Biochemist: The target is a thioredoxin from Clostridia: MSKVVELTKENFEAEVLKAEGLVMVDFWSQKCEPCKALMPSVHELVEKNEGKAKFCSLDTTNNKRLAINQKVLGLPTIAFYKNGEKIAELVKDFAIEDVQAKLNELA

The starting design is a 74-residue minibinder: QELSEEELVNEFRENMEEYLELNFGDNDEEDLDELFKEEFGQEPSEEGSKKMKKKIKKEVKKLKKLVKEAKKLQ

Here is the predicted structure of the unmutated complex.
């Protein structure tokens, strides 16, 4: 059973916008070294917080228009969605502890 | 004064390139015409239409706003 849903142009609407409950999306790219450095911490956070949200990942390398449509302002970005709307986000200069705190607030 | 479709397409390219550079780093290999096609459903063209110009203008406005917000985070 996958703990993190890999997002594409084809499944973003169904997996994120039409999902019930809280969704957390990790926006990253192949060229983003801070994103890649953060990945182990995000995976650990997901494992420790199973059931608190639906966890999704979007590799923006070949999905830049999707990132633009979601108003991504830089990488890494962790965004939180509920009821088809982005209700919070953390952009660029955040630590995994900030992600945990936001998840606790919104869950 | 109303911009031509060609001028609006060029504004799209310029603002998209800036957005990509600010948010994703050096993306000079990115195909801006493919991104245009994905957004508008057709290739950039020299034949203008009021409908297409309105769509492009709306998207350029969004991109300019995103670029402005991204610069605040720099």
């Amino acid at each position: 059973m996958s703990k993190v849903v890999e997002l594409t142009k084809e499944n973003f609407e169904a997996e994120v916008l039409k999902a019930e409950g809280l969704v957390m999306v990790d926006f990253w790219s192949q060229k983003c070294e801070p994103c890649k450095a953060l990945m182990p911490s995000v995976h650990e956070l997901v494992e420790k917080n199973e059931g608190k949200a639906k966890f999704c990942s979007l590799d923006t390398t070949n999905n830049k228009r999707l990132a633009i449509n979601q108003k991504v302002l830089g990488l890494p970005t962790i965004a939180f969605y509920k009821n088809g709307e982005k209700i919070a986000e953390l952009v660029k200069d955040f630590a995994i502890e900030d992600v945990q705190a936001k998840l606790n607030e919104l869950a | 004064q109303e911009l031509s479709e060609e001028e609006l397409v060029n504004e799209f390219r310029e603002n998209m390139e800036e957005y990509l550079e600010l948010n994703f780093g050096d993306n000079d290999e990115e195909d801006l015409d493919e991104l245009f096609k994905e957004e508008f459903g057709q290739e950039p063209s020299e034949e203008g239409s009021k409908k297409m110009k309105k769509k492009i203008k709306k998207e350029v406005k969004k991109l300019k706003k995103l670029v402005k917000e991204a610069k605040k985070l720099q």

Where do they meet?

Structural biologist: At a helical stretch of the target carrying Lys64, Arg65, Ile68 and Asn69, the following loop from Lys71 to Leu75, and neighbors such as Thr60 and Val91. Every structure and outcome here is computed, not measured.

Biochemist: The first candidate is Phe24→Leu, in the binder's first helix, where the ring rests on target Thr60, Lys64 and Leu75. Would it hurt the predicted grip?

Structural biologist: No, it would improve it, and it is carried forward. Leucine keeps target Lys64 and Leu75 and reaches Ala67 and Val72, so its branched tip probably fits this nonpolar patch better. Binder Asp26 also gains a salt bridge to target Lys64, and binder Lys62 a hydrogen bond to target Asn69.

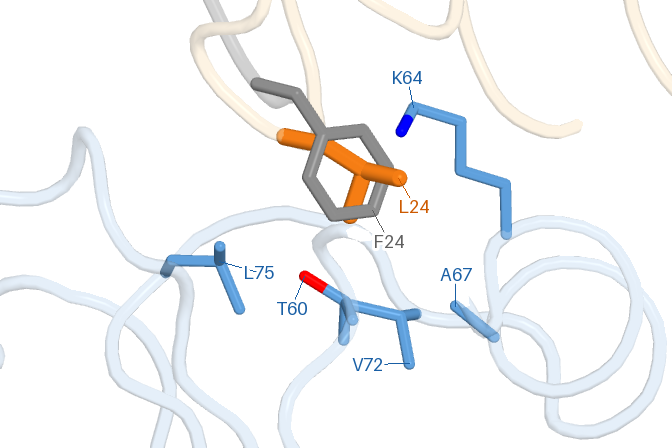
Phe24→Leu, with the old side chain gray, the new one orange, and target Thr60, Lys64, Ala67, Val72 and Leu75 blue. Each close-up shows one of several predicted models, with close polar atoms joined by dashes; the description keeps to bonds found in a majority of the models.

Biochemist: Ala70, in the third helix, lies against target Leu73. Does Ala70→Leu enhance predicted binding?

Structural biologist: No, it reduces it greatly, and no reliable pose emerges. Leucine may be too bulky there.

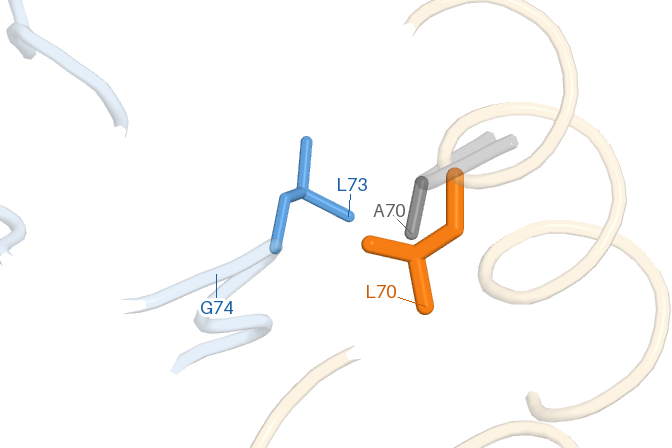
Ala70→Leu beside target Leu73 and Gly74.

Biochemist: Next come Glu39→Tyr, Lys62→Tyr, Leu66→Arg and Ala70→Ile. The originals touch, respectively, target Arg65; Ile68 and Asn69; Ile68, Lys71 and Leu73; and Leu73. Does complementarity improve?

Structural biologist: No, predicted binding worsens. Tyr62 hydrogen-bonds to the target backbone and Ile70 still packs, but Tyr39 forfeits a salt bridge to target Arg65, and Arg66 brings positive charge near target Lys71. Either could contribute.

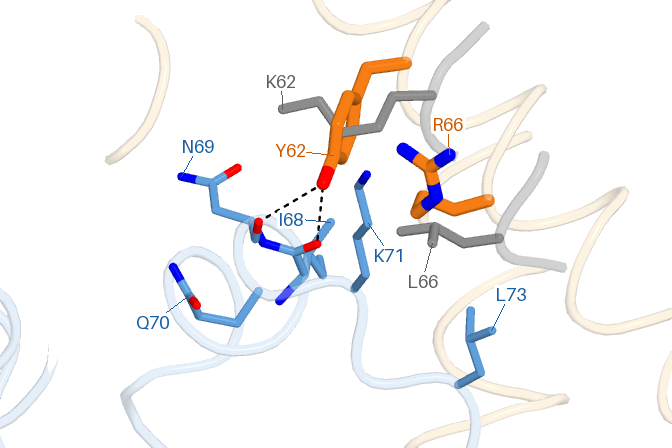
Lys62→Tyr and Leu66→Arg near target Ile68, Asn69, Lys71 and Leu73.

Biochemist: Consider Leu24→Phe, Asp26→Glu, Ala70→Ser and Leu73→Asn. Leu24 fills its patch, Asp26 pairs with target Lys31 and Lys64, and Ala70 and binder Leu73 cover target Leu73, the latter also Val91. Does this bind more tightly than the best design so far?

Structural biologist: No, far less tightly in the model. Phe24 misses target Val72, Glu26 loses target Lys31, and Ser70 and Asn73 only graze target Leu73. The blame can't be apportioned.

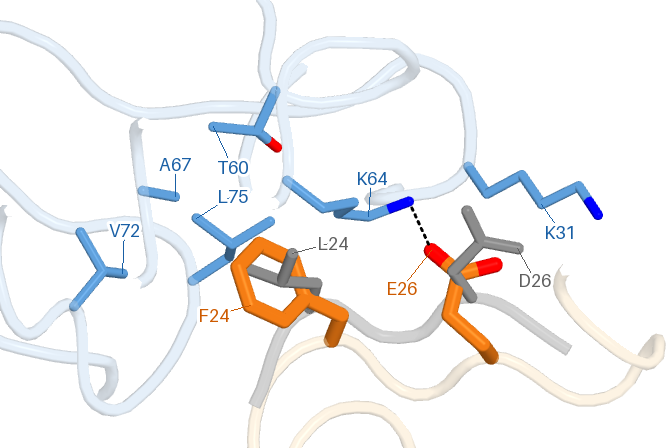
Leu24→Phe and Asp26→Glu with target Lys31, Lys64, Ala67 and Val72.

Biochemist: Lys62 touches target Ile68 and hydrogen-bonds to Asn69. Is Lys62→Met a stronger binder or a weaker one?

Structural biologist: Neither; it is predicted to bind about equally, and Lys62 stays. Methionine loses the hydrogen bond and just brushes target Ile68, apparently at little cost in this design.

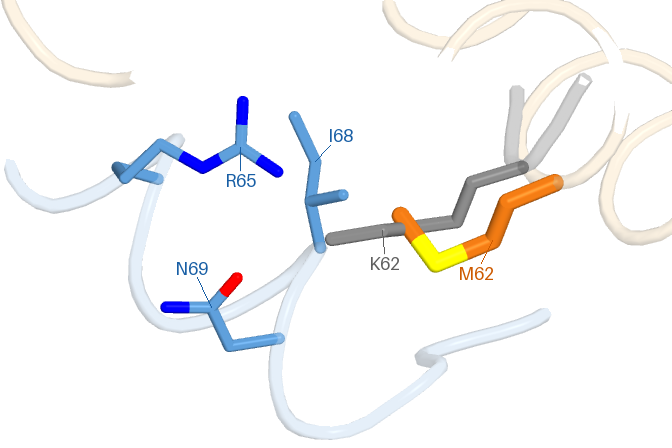
Lys62→Met near target Arg65, Ile68 and Asn69.

Biochemist: Would Lys55→Ala with Ala70→Ser hurt the grip? Lys55 has no lasting target contact, while Ala70 meets target Leu73.

Structural biologist: No, the predicted grip improves, and both are kept. Ser70 packs on target Leu73 and hydrogen-bonds to its backbone, while Ala55 stays clear. A small hydroxyl plausibly suits that spot, though its effect isn't isolated.

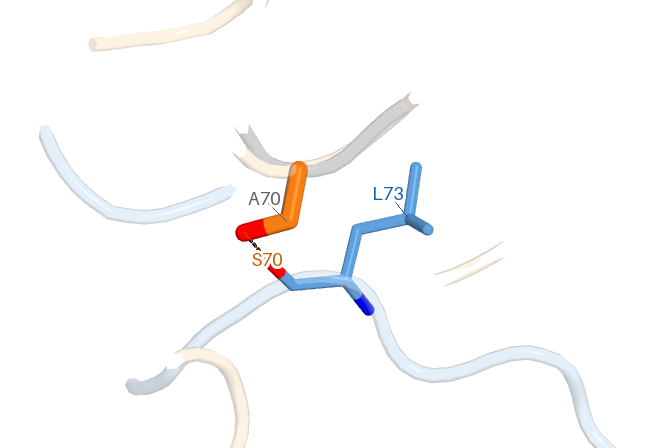
Ala70→Ser against target Leu73.

Biochemist: Do Asn27→Ser and Leu73→Asn enhance binding? Asn27 is in a loop off the interface; binder Leu73 covers target Leu73 and Val91.

Structural biologist: No, predicted binding falls sharply, with no trustworthy pose. Both candidates carrying Asn73 fare badly, suggesting that these target side chains need a hydrophobic partner.

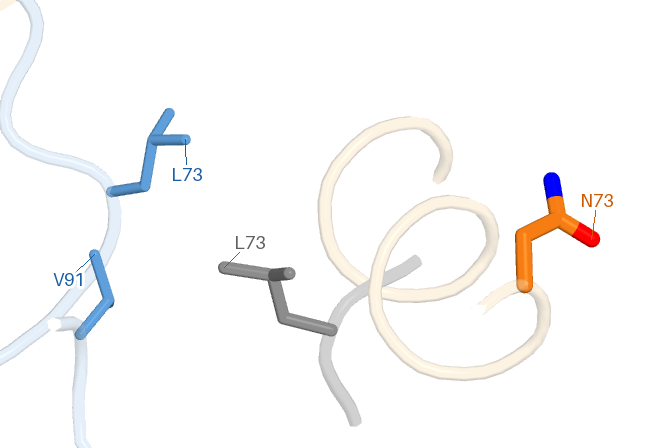
Leu73→Asn, overlaid on the earlier design's pose, with target Leu73 and Val91.

Biochemist: Asn15 makes no steady contact, and Asp28 skims target Lys31. Do Asn15→Ala and Asp28→Ser improve complementarity?

Structural biologist: No, predicted binding is essentially unchanged, and neither is kept. The replacements remain just as peripheral.

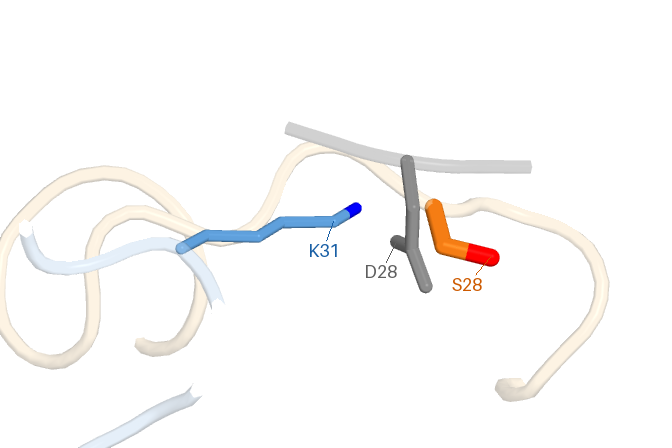
Asp28→Ser near target Lys31.

Biochemist: Asp26 bridges target Lys31 and Lys64, while Glu43 lies away from them. Does Asp26→Glu with Glu43→Ser bind more tightly?

Structural biologist: No, less tightly, by prediction. Ser43 makes no steady contact, and Glu26 keeps the salt bridge to target Lys31 but loses that to Lys64. The shorter aspartate seems better placed to serve both.

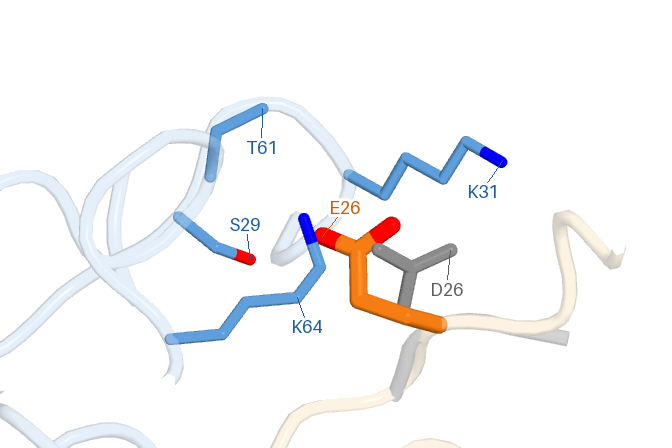
Asp26→Glu with target Lys31 and Lys64.

Biochemist: Now Lys62→Met returns on the best design so far, where Lys62 hydrogen-bonds to target Asn69. Stronger or weaker?

Structural biologist: A weaker binder, as modelled. The hydrogen bond goes again, and Ser70 loses its packing on target Leu73, although binder Glu59 gains a salt bridge to target Arg65. That loss of packing may explain why the substitution costs more here.

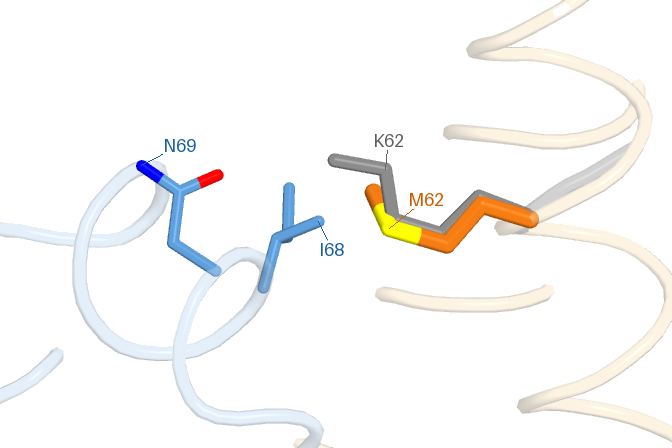
Lys62→Met beside target Ile68 and Asn69.

Biochemist: Leu35, in the second helix, leans on target Lys64, and Lys62 bonds to target Asn69. Would Leu35→Met with Lys62→Arg hurt the grip?

Structural biologist: Yes, predicted binding weakens drastically. Both look conservative, and without a dependable pose the contacts can't explain it.

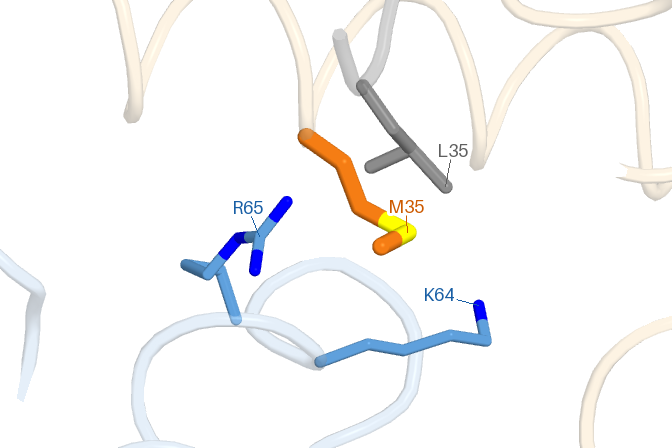
Leu35→Met near target Lys64 and Arg65.

Biochemist: Do Leu20→Ile, Leu24→Phe, Asp28→Pro and Leu66→Phe enhance binding? Leu20 touches target Lys64, Leu24 its patch, Asp28 marginally target Lys31, and Leu66 target Ile68, Lys71 and Leu73.

Structural biologist: No, they reduce predicted binding severely, leaving the placement uncertain. Reshaping several packed leucines together may spoil the fit.

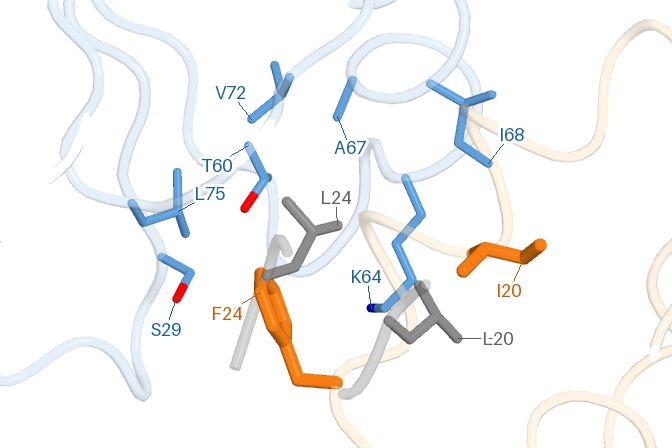
Leu24→Phe and Leu20→Ile, overlaid on the earlier design's pose, with target Lys64, Ala67, Ile68 and Val72.

Biochemist: Take Lys62→Leu, Leu66→Pro, Ser70→Glu and Gln74→Arg. Lys62 and Ser70 hydrogen-bond to target Asn69 and Leu73, Leu66 packs between them, and Gln74 grazes target Lys92. Does complementarity improve?

Structural biologist: No, predicted binding is far worse, with no convincing pose. Proline probably disrupts the third helix, though the other substitutions may contribute.

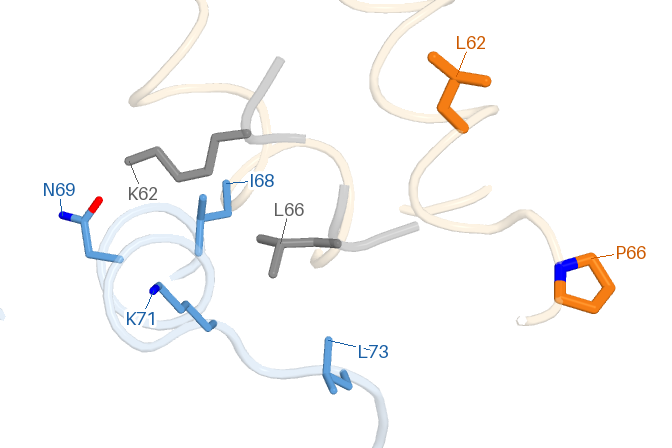
Leu66→Pro and Lys62→Leu, overlaid on the earlier design's pose, with target Ile68, Asn69, Lys71 and Leu73.

Biochemist: What about Leu22→Glu, Asn23→Leu, Glu39→Phe and Ser70→Leu? Leu22 has no steady contact, Asn23 and Ser70 bond to the backbone of target Val72 and Leu73, and Glu39 pairs with target Arg65. Tighter?

Structural biologist: No, much less tight in the prediction, and no pose is credible. Polar partners disappear, and leucine at 70 has already fared badly alone.

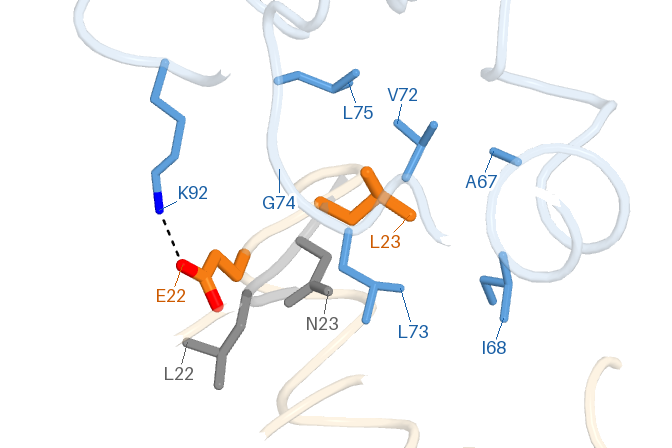
Asn23→Leu and Leu22→Glu near target Val72, Leu73 and Gly74.

Biochemist: Then Glu17→Lys, Glu30→Lys, Asp31→Glu and Glu47→Lys. Only Glu30 steadily touches the target, pairing with its Lys64. Stronger or weaker?

Structural biologist: A stronger predicted binder, and all are carried forward. Glu31 takes over the packing and salt bridge with target Lys64, while the new lysines stay off the interface. Position 31 may offer a better approach, but no substitution earns the credit alone.

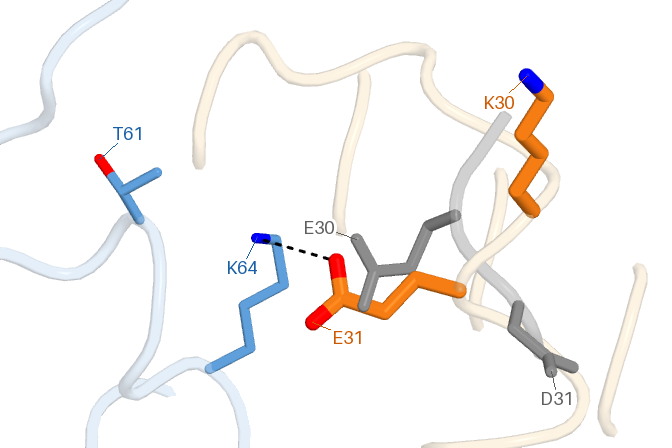
Asp31→Glu and Glu30→Lys with target Thr61 and Lys64.

Biochemist: Leu24 now contacts target Thr60, Lys64, Ala67, Val72 and Leu75. Would Leu24→Val hurt the grip?

Structural biologist: Yes, it would weaken predicted binding greatly. Despite a backbone hydrogen bond to target Ser29, valine seems too short, missing target Ala67, Val72 and Leu75. Asp26 also loses target Lys64.

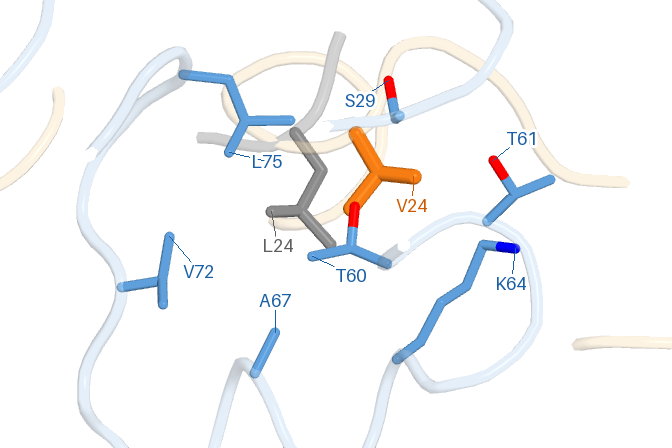
Leu24→Val with target Ser29, Thr60, Lys64, Ala67, Val72 and Leu75.

Biochemist: Does Leu24→Met, in that same patch, enhance binding?

Structural biologist: No, it reduces predicted binding, though less than valine does. Methionine touches target Thr60 and Leu75 but misses Lys64, Ala67 and Val72. Shape evidently matters as well as length.

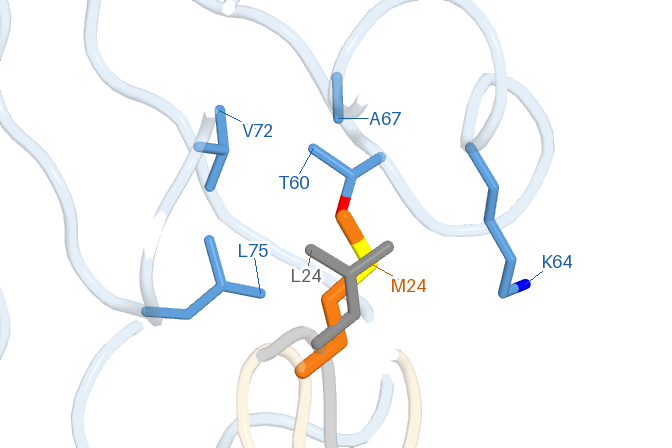
Leu24→Met with target Thr60, Lys64, Ala67, Val72 and Leu75.

Biochemist: Leu63 packs against target Ile68, and Glu69 against target Leu73. Do Leu63→Val and Glu69→Ile improve complementarity?

Structural biologist: No, predicted binding worsens. Ile69 keeps its contact, but Val63 hardly reaches target Ile68, and binder Leu73 loses target Val91. Thinner hydrophobic coverage is a likely cause.

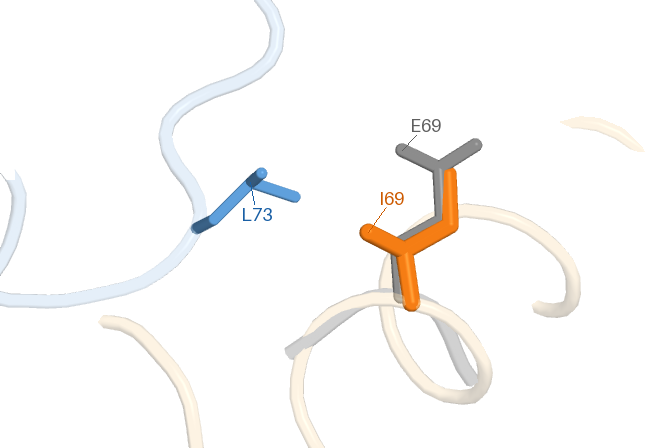
Glu69→Ile beside target Leu73.

Biochemist: Asn23 bonds to the backbone of target Val72 and touches target Leu73. Does Asn23→Val bind more tightly?

Structural biologist: No, about as tightly in the model, so Asn23 stays. Valine packs on both, perhaps offsetting the lost hydrogen bond and Leu24's lost contact with target Val72.

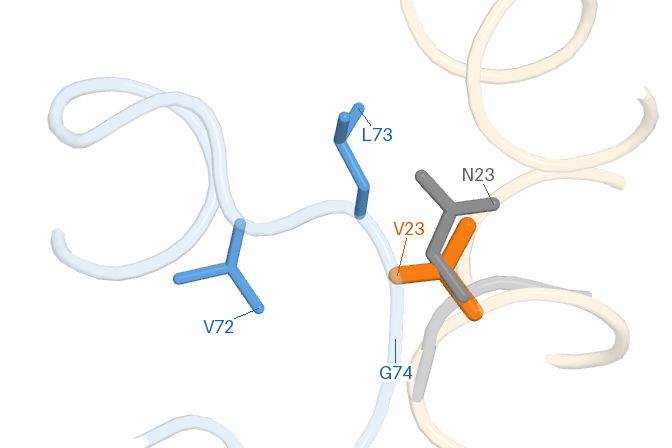
Asn23→Val with target Val72, Leu73 and Gly74.

Biochemist: Which design is best overall?

Structural biologist: The one combining Glu17→Lys, Phe24→Leu, Glu30→Lys, Asp31→Glu, Glu47→Lys, Lys55→Ala and Ala70→Ser. It has a confidently modelled interface and is predicted to bind far better than the start: QELSEEELVNEFRENMKEYLELNLGDNDEKELDELFKEEFGQEPSEKGSKKMKKAIKKEVKKLKKLVKESKKLQ

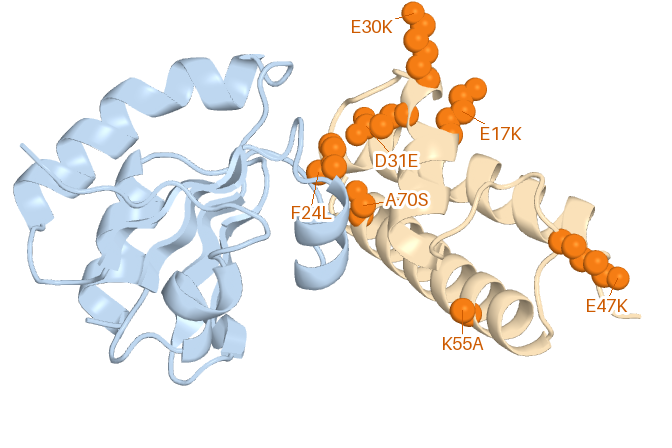
The final complex, with the target pale blue, the binder pale orange, and side chains that differ from the start as orange spheres.

Biochemist: So what does this target want?

Structural biologist: The predictions favor leucine at binder position 24, reaching target Ala67, Val72 and Leu75, over phenylalanine, methionine or valine. They favor hydrophobic cover for target Ile68, from Met16, Tyr19, Leu63 and Leu66, and for target Leu73 and Val91, from binder Leu73. Acids belong opposite the target's positive charges: Asp26 at Lys31 and Lys64, Glu31 at Lys64, and Glu39 at Arg65. Binder position 70 suits a small residue such as serine, 62 is best left as lysine, and 23 accepts asparagine or valine. Avoid leucine at 70 and, judging from combined substitutions, asparagine at 73, glutamate at 26, and arginine or proline at 66.